Editing a minibinder against a TPM domain-containing protein

The target is a TPM domain-containing protein from Sphingomonadaceae.

Target sequence: MDTADLLPPAIEAQLAARIANAEAQSKHQFVVVTVNSLGGKSIEDYGRALGNWWGIGRKGGDDSVLLIVAPNEHKARIEVADGLTKALTDQEAGIIMDDTILPRFRDQHMADGIVAGSNAILREITE

Starting binder sequence: QEYLDPKENKLALDVVENLKKNVNHIVAGGKSKKEIKELMKISLKKKPKMKKKKFRSLSRKIS

Modelled complex:
Amino acid sequence: MDTADLLPPAIEAQLAARIANAEAQSKHQFVVVTVNSLGGKSIEDYGRALGNWWGIGRKGGDDSVLLIVAPNEHKARIEVADGLTKALTDQEAGIIMDDTILPRFRDQHMADGIVAGSNAILREITE
Amino acid sequence: QEYLDPKENKLALDVVENLKKNVNHIVAGGKSKKEIKELMKISLKKKPKMKKKKFRSLSRKIS
Repeated sequence: MDTADLLPPAIEAQLAARIANAEAQSKHQFVVVTVNSLGGKSIEDYGRALGNWWGIGRKGGDDSVLLIVAPNEHKARIEVADGLTKALTDQEAGIIMDDTILPRFRDQHMADGIVAGSNAILREITE
Repeated sequence: QEYLDPKENKLALDVVENLKKNVNHIVAGGKSKKEIKELMKISLKKKPKMKKKKFRSLSRKIS
């Protein structure tokens, strides 16, 4: 599977604008990361490590959510920083994954799944 | 102050190196492409003593 076109440029730009707008309102950061390979790591280890590292690069550090997608390993993960677990609980993240993201991925509409999932995550962390 | 243990530090460095090689998209509203590139350069040049921060994770198999 060629993942270079997972997010067409226009969709990527629209998503970035929506993320920026939500961050301006809530001060919480949301990041989407897609990778061609997890390099042999579980997505759990990958997401934890990446989330912790991302926090070092951000002032305030513990208010981020990452959506991580590894289509070749058939895995996706919502990584929620400790500072945001009340705004986006594990239960809410699970519902978004199961009801919004994965059905669209299974229907081979990866961009739609990422966009719809991102919008759902942003709704939870902006309120 | 609390830091990640050496195993977690190594994992973080391995994952950031993998990200550099394998990323397709990074979409972040509050960071420019230049800022993202600089963050990745810093990660690759230094063994950080990262403070312990916990991300809770929920993964699902796509299929």

All structures and binding effects described here are predicted by computation, and none has been measured in a laboratory.

Problem: The starting binder is the first template, the design on which edits are made. Are K53→R and R60→V tolerated together without loss of affinity?

Solution: Yes, predicted affinity is about unchanged, and the template stays. Binder R53 gains a salt bridge to target D62, while V60 gives up the one to target D98 but still lies against M97 and L102. The gain and loss may cancel, or neither may matter much.

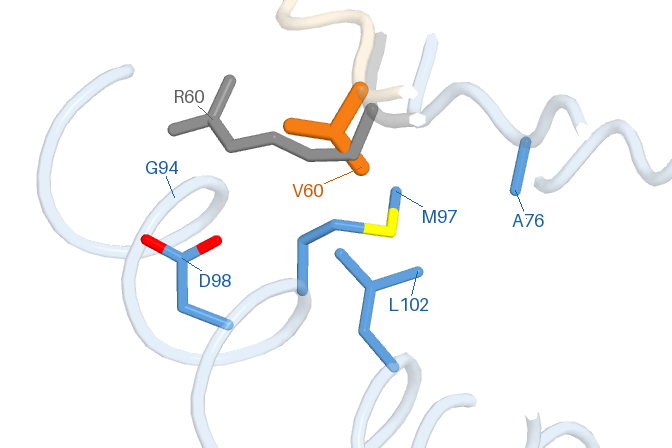
R60→V near target M97, D98 and L102, with the old side chain gray, the new one orange and target residues blue. Only one of the repeated predictions is pictured each time, with dashes for its possible hydrogen bonds; the text goes by what most predictions agree on, which may be fewer bonds.

Problem: Determine whether the variant with H25→N and K53→R retains, exceeds or falls short of the template's binding.

Solution: It is predicted to retain it, and neither edit is adopted. In the binder's first strand, N25 adds side-chain hydrogen bonds to target E12 and T34. Loop residue R53 meets target N52, this time without a salt bridge. The added contacts bring no clear benefit.

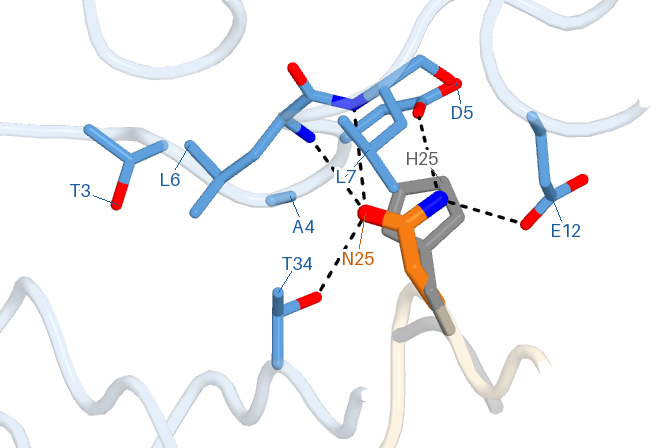
H25→N beside target L7, E12 and T34.

Problem: Suppose N24→K and I62→F are introduced. What happens to binding?

Solution: Predicted binding stays put, as does the template. Binder K24 leaves target T3 for N36 but keeps its backbone pairing with T34. Near the binder's C-terminus, the larger F62 additionally reaches target A76, L102 and M110, while losing a backbone hydrogen bond to R106. This site seems to have room for an aromatic ring.

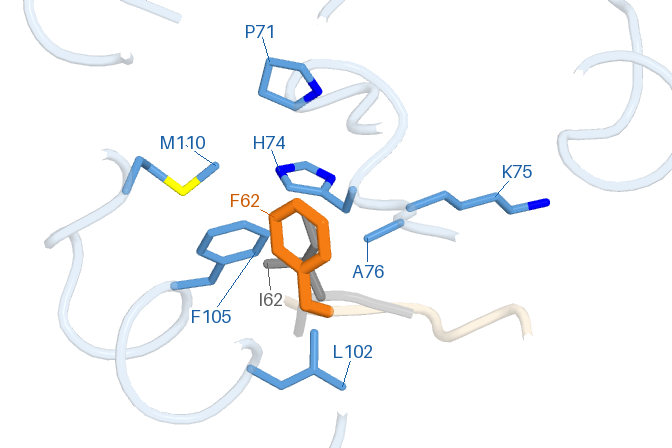
I62→F among target H74, L102, F105 and M110.

Problem: N24→K with S43→T: keep or toss, as far as binding goes?

Solution: Either, since modelled binding is essentially unaffected, so the template stands. Binder K24 again preserves the backbone pairing with target T34. In the binder's second helix, T43 loses contact with target W53, but binder M40 now touches that ring and may compensate.

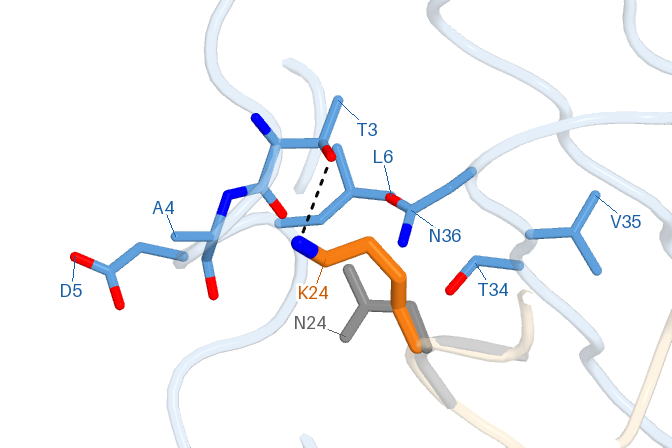
N24→K beside target T3, T34 and N36.

Problem: Can the template take S43→W and K61→I without losing affinity?

Solution: Yes, computed affinity is about the same, and the edits are left behind. Binder W43 rests on target W53 and I56, and I61 in the second strand leans on target K75. A few contacts disappear elsewhere, perhaps offsetting the extra nonpolar packing.

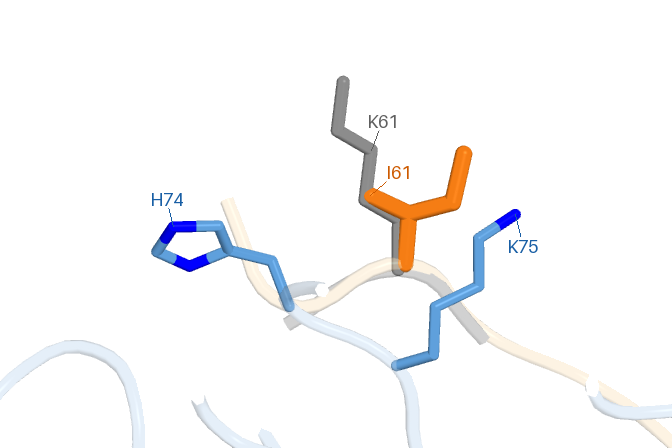
K61→I next to target H74 and K75.

Problem: Does a variant with K54→Y and S59→I retain, exceed or fall short of the template's binding?

Solution: It retains it in the prediction, and the template is unchanged. Binder position 54 loses its backbone pairing with target D82, and isoleucine at 59 cannot make serine's hydrogen bonds to target E44 and R77. Neither new residue finds a stable partner, so the contacts do not explain the even result.

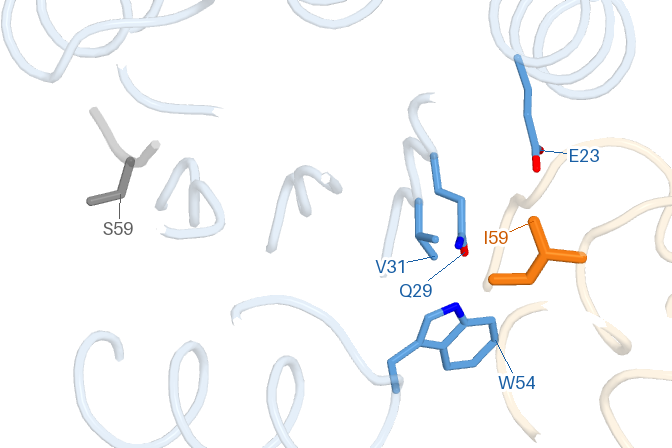
S59→I, with the old binder overlaid on the new pose and target E23, Q29, V31 and W54 drawn.

Problem: What happens to binding if N18→Y is introduced alone?

Solution: Predicted binding decreases, so N18 stays. From the binder's first helix, asparagine touches and hydrogen bonds to target Y46. Tyrosine instead reaches target S37, L38 and G39, and binder L11 comes away from target K41 and A49. The bulky ring probably disturbs the seating of the helix.

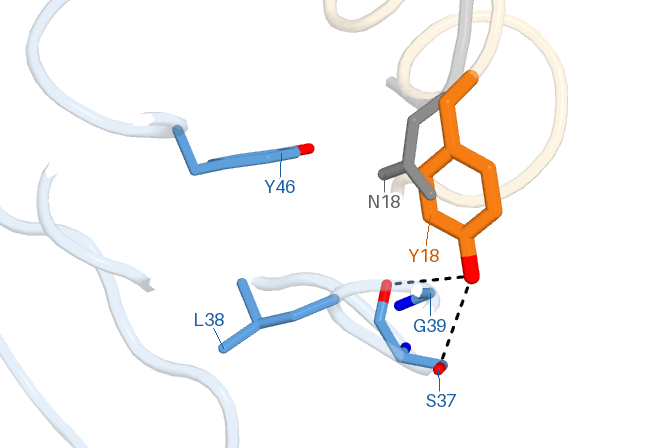
N18→Y near target S37, L38, G39 and Y46.

Problem: A12→V with L39→E: keep or toss?

Solution: Keep, because predicted binding improves, and this variant becomes the template. Binder A12 only grazes target A49, whereas the larger valine fits against both A49 and W53. In the second helix, L39 has little contact, but E39 forms a salt bridge with target R58. Either edit, or both, could account for the gain.

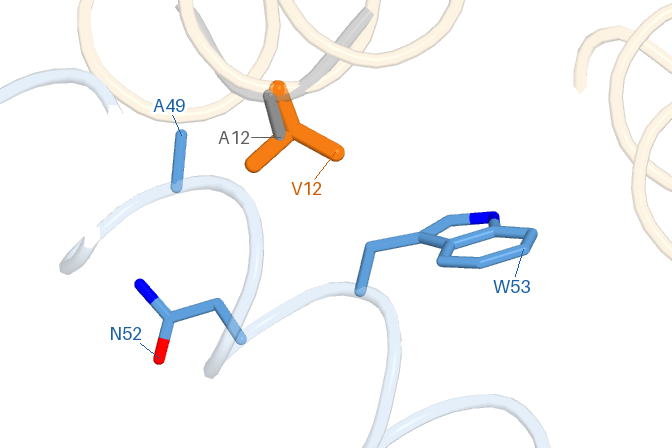
A12→V facing target A49, N52 and W53.

Problem: Is S57→G tolerated without loss of affinity?

Solution: Yes, and predicted affinity even improves greatly, so G57 joins the template. In the binder's second strand, serine only brushes target V80, and glycine lies lightly beside target R77, I78 and E79. New contacts appear elsewhere, including binder N24 with target N36 and binder H25 with target D5. Glycine adds almost no contact itself, so removing the side chain plausibly relieves crowding or frees the backbone to settle better.

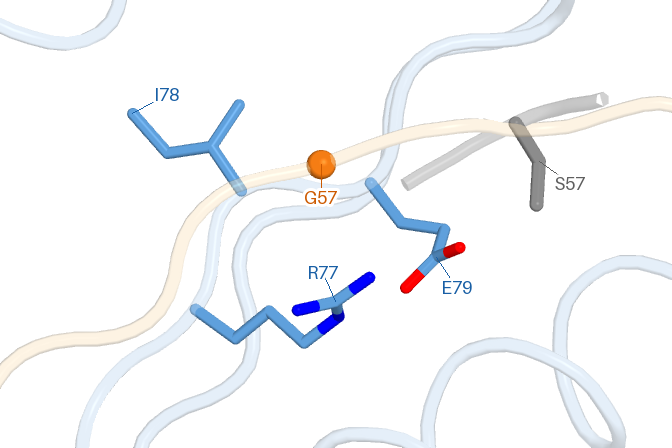
S57→G beside target R77, I78 and E79, with the old binder overlaid on the new pose.

Problem: Determine whether N18→S with H25→Q retains, exceeds or falls short of the template's binding.

Solution: Computed binding is retained, and the template stays. Binder S18 loses the hydrogen bond to target Y46, which suggests that tyrosine's trouble here comes more from bulk than from that missing bond. Binder Q25 lets go of target E12 but still bonds to the backbone of L6, L7 and T34.

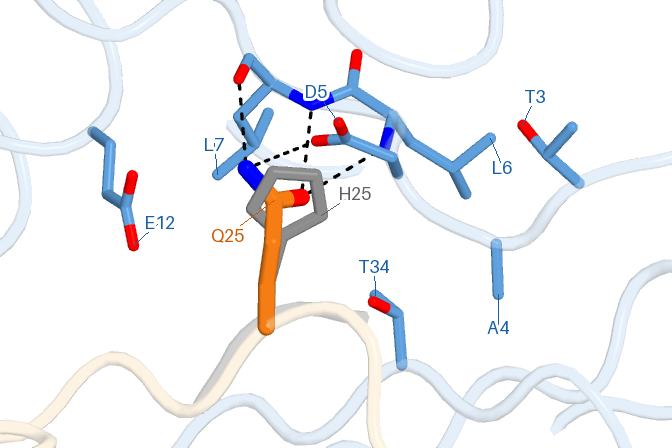
H25→Q among target D5, L6, L7, E12 and T34.

Problem: Suppose E8→D and G57→Y are introduced. How does binding respond?

Solution: Predicted binding decreases sharply, and the variant is dropped. In the first helix, binder D8 preserves the salt bridge to target R48. Binder Y57 only skims target R77 and I78 despite its size. Crowding at 57 is the likelier cause, although the edits are not separated.

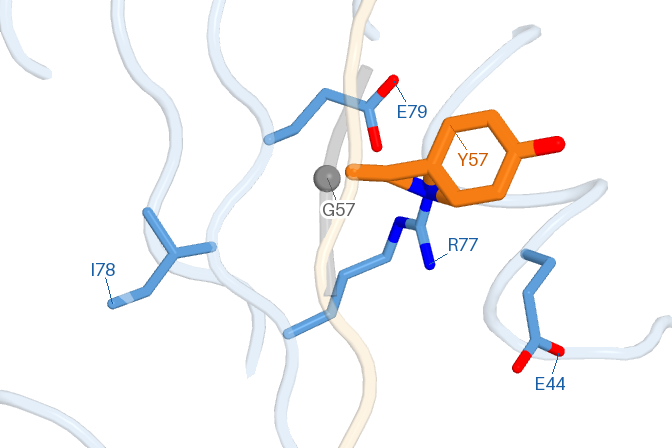
G57→Y near target E44, R77, I78 and E79.

Problem: V12→I with V15→A: keep or toss, for binding?

Solution: Toss, as modelled binding is far worse. Binder I12 adds contact with target N52, while A15 keeps target Y46 but no longer reaches A49. Binder L4 and L11 also lose contacts. Enlarging one side chain and shrinking another on the same helix face probably spoils its fit.

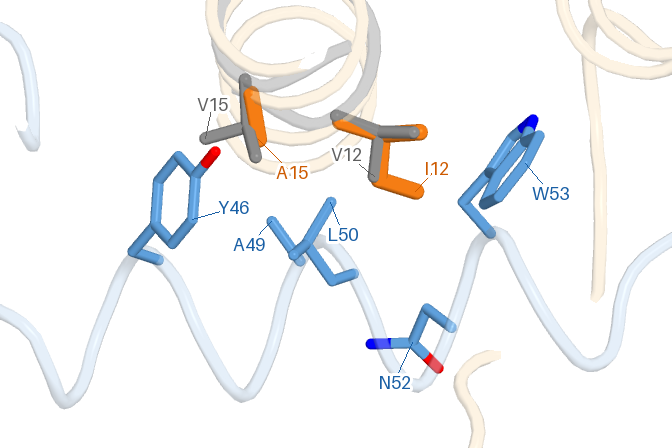
V12→I and V15→A against target Y46, A49, N52 and W53.

Problem: Are E8→V and L58→S tolerated without loss of affinity?

Solution: No, much predicted affinity is lost, and the template stands. Uncharged V8 cannot form the binder's salt bridge to target R48. Binder S58 keeps its backbone pairing with target I78, but of leucine's contacts with A93, G94 and M97, only A93 survives. Lost charge pairing and lost hydrophobic packing may both contribute.

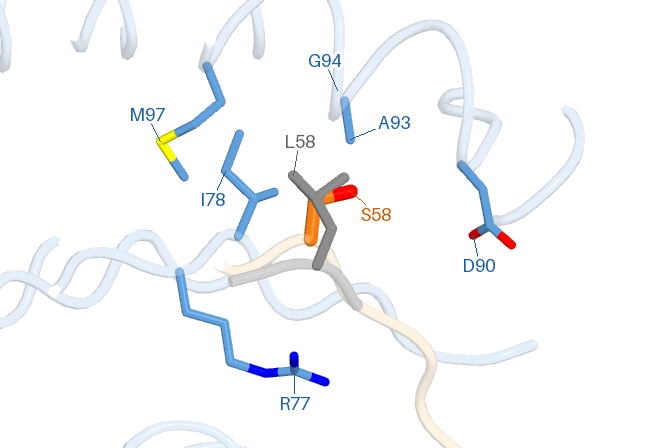
L58→S near target I78, A93, G94 and M97.

Problem: Does the N24→Y variant retain, exceed or fall short of the template's binding?

Solution: It is expected to retain it, and N24 stays. Tyrosine trades a hydrogen bond to target N36 for added packing against D2 and D5. As with lysine, the backbone pairing with target T34 persists, and it seems to matter more than the side chain.

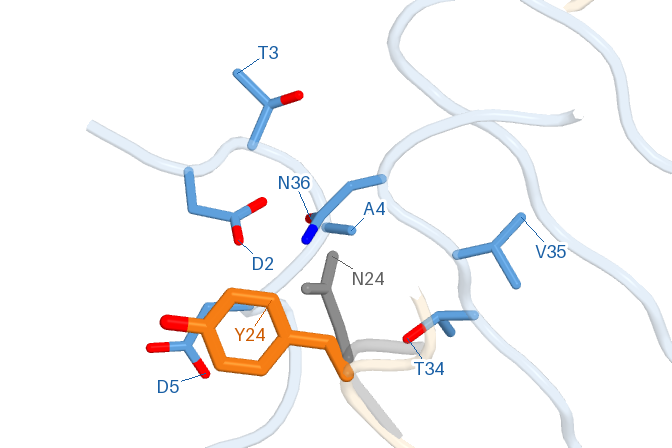
N24→Y beside target D2, A4, D5, T34 and N36.

Problem: What happens to binding when K52→E and G57→N are introduced?

Solution: Computed binding falls steeply, so both edits are discarded. Binder loop residue K52 has only a faint contact with target N52, and E52 has no lasting one. Binder N57 makes little contact with target R77 and E79. A side chain at 57 again looks costly, though the charge reversal may share the blame.

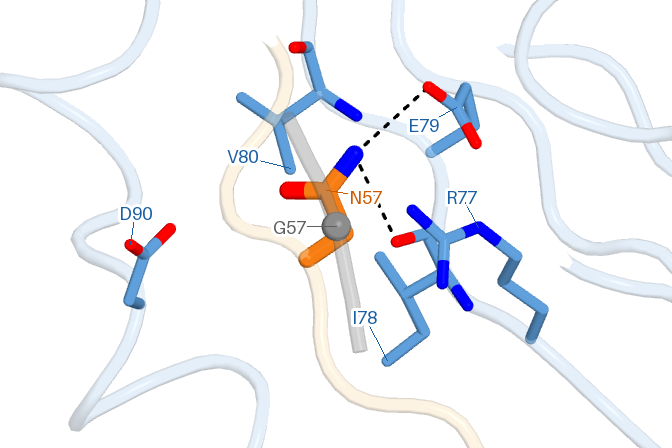
G57→N alongside target R77, I78, E79 and V80.

Problem: I62→A: keep or toss?

Solution: Toss, since predicted binding worsens greatly. Alanine still touches target H74, K75 and F105 but loses the backbone hydrogen bond to R106. The phenylalanine variant loses that bond too without penalty, so the likelier explanation is that alanine buries too little hydrophobic surface.

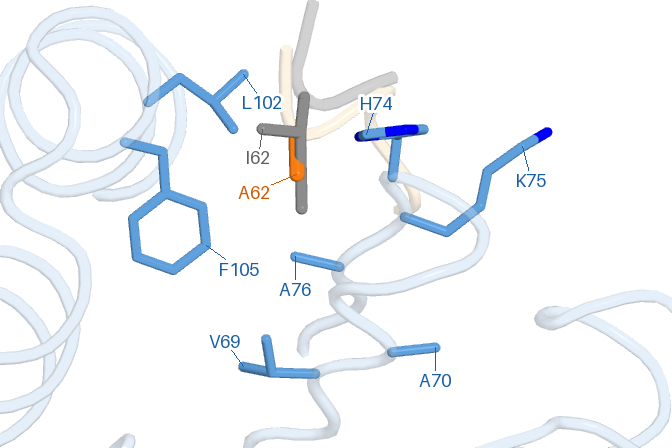
I62→A among target H74, K75, L102 and F105.

Problem: Can the template take H25→N and G30→S without losing affinity?

Solution: Yes, and predicted affinity improves, making this variant the template. Binder N25 keeps histidine's hydrogen bonds and adds side-chain bonds to target D5 and T34. Binder loop position 30 remains peripheral, shifting from near target A20 toward E23 and Q29. The contacts point to N25, but the same edit gives no gain alongside K53→R in the starting binder, so S30 or the changed template may matter.

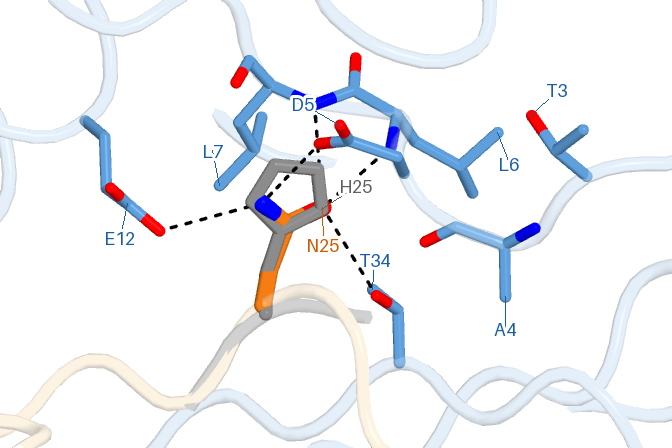
H25→N among target D5, L6, L7, E12 and T34.

Problem: Determine whether A28→K with M40→E retains, exceeds or falls short of the template's binding.

Solution: It falls far short in the prediction and is set aside. Binder A28 lies against target W54, whereas K28 touches V31 instead. In the second helix, E40 loses methionine's contact with target W53. Charged side chains are probably poor partners for this pair of tryptophans, though neither edit is tested alone.

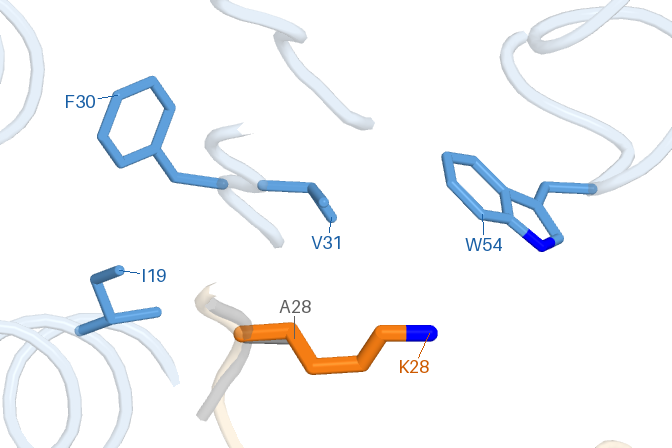
A28→K near target I19, F30, V31 and W54.

Problem: Suppose L58→M and S59→N are introduced. What happens to binding?

Solution: Predicted binding decreases, and the template stays. Binder M58 keeps target A93 but exchanges G94 and M97 for D90. Binder N59 preserves the hydrogen bonds to target E44 and R77 and adds some packing, so the loss of leucine's branched shape is the more plausible cause.

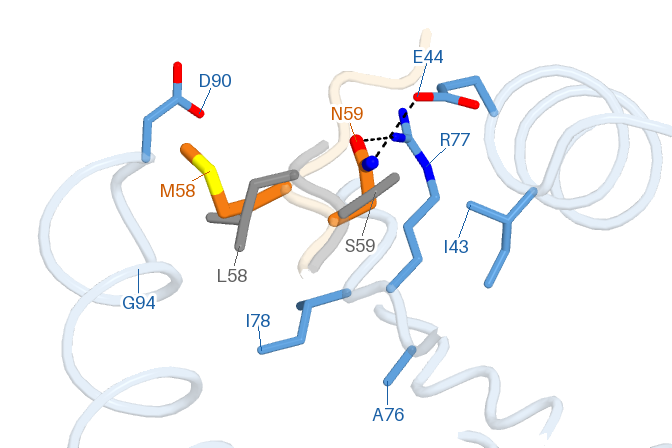
L58→M and S59→N near target E44, R77, I78, D90 and G94.

The best design overall carries A12→V, H25→N, G30→S, L39→E and S57→G, and it is predicted to bind far better than the starting binder.

Final binder sequence: QEYLDPKENKLVLDVVENLKKNVNNIVAGSKSKKEIKEEMKISLKKKPKMKKKKFRGLSRKIS

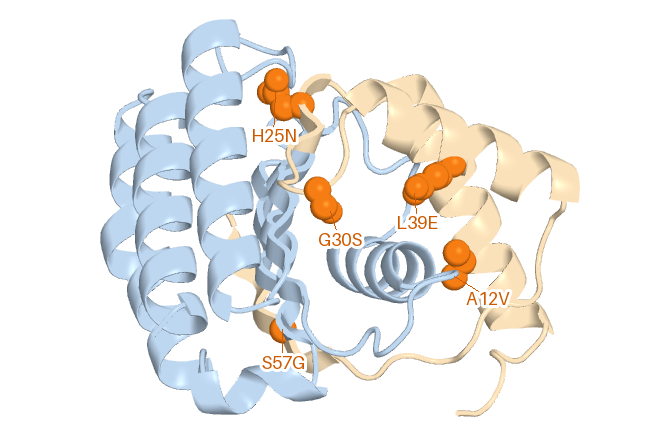
The final complex, with the target pale blue, the binder pale orange and side chains that differ from the start as orange spheres.

Against this target, the predictions favor a binder that pairs two strands with the target's backbone. The first uses binder positions 24, 25 and 27 along target V32 and T34. Position 24 accepts varied side chains, while 25 suits a polar one, such as asparagine, that bonds to target D5, E12 and T34. The second strand follows target A76 to V80 and does best with glycine at 57, the only edit that improves predicted binding in isolation. It also favors leucine at 58 against target A93, G94 and M97, followed by a large hydrophobic residue at 62 beside target F105.

The binder's helices cover the target from Y46 to W54. Here the favored design has valines at 12 and 15, a compact polar residue at 18 and an acid at 8 facing target R48, with nonpolar binder A28 and M40 against the target's tryptophans. The predictions argue directly against tyrosine at 18 and alanine at 62. From paired edits, they also caution against restoring a side chain at 57, replacing leucine at 58, resizing both valines, or placing charges at 28 and 40.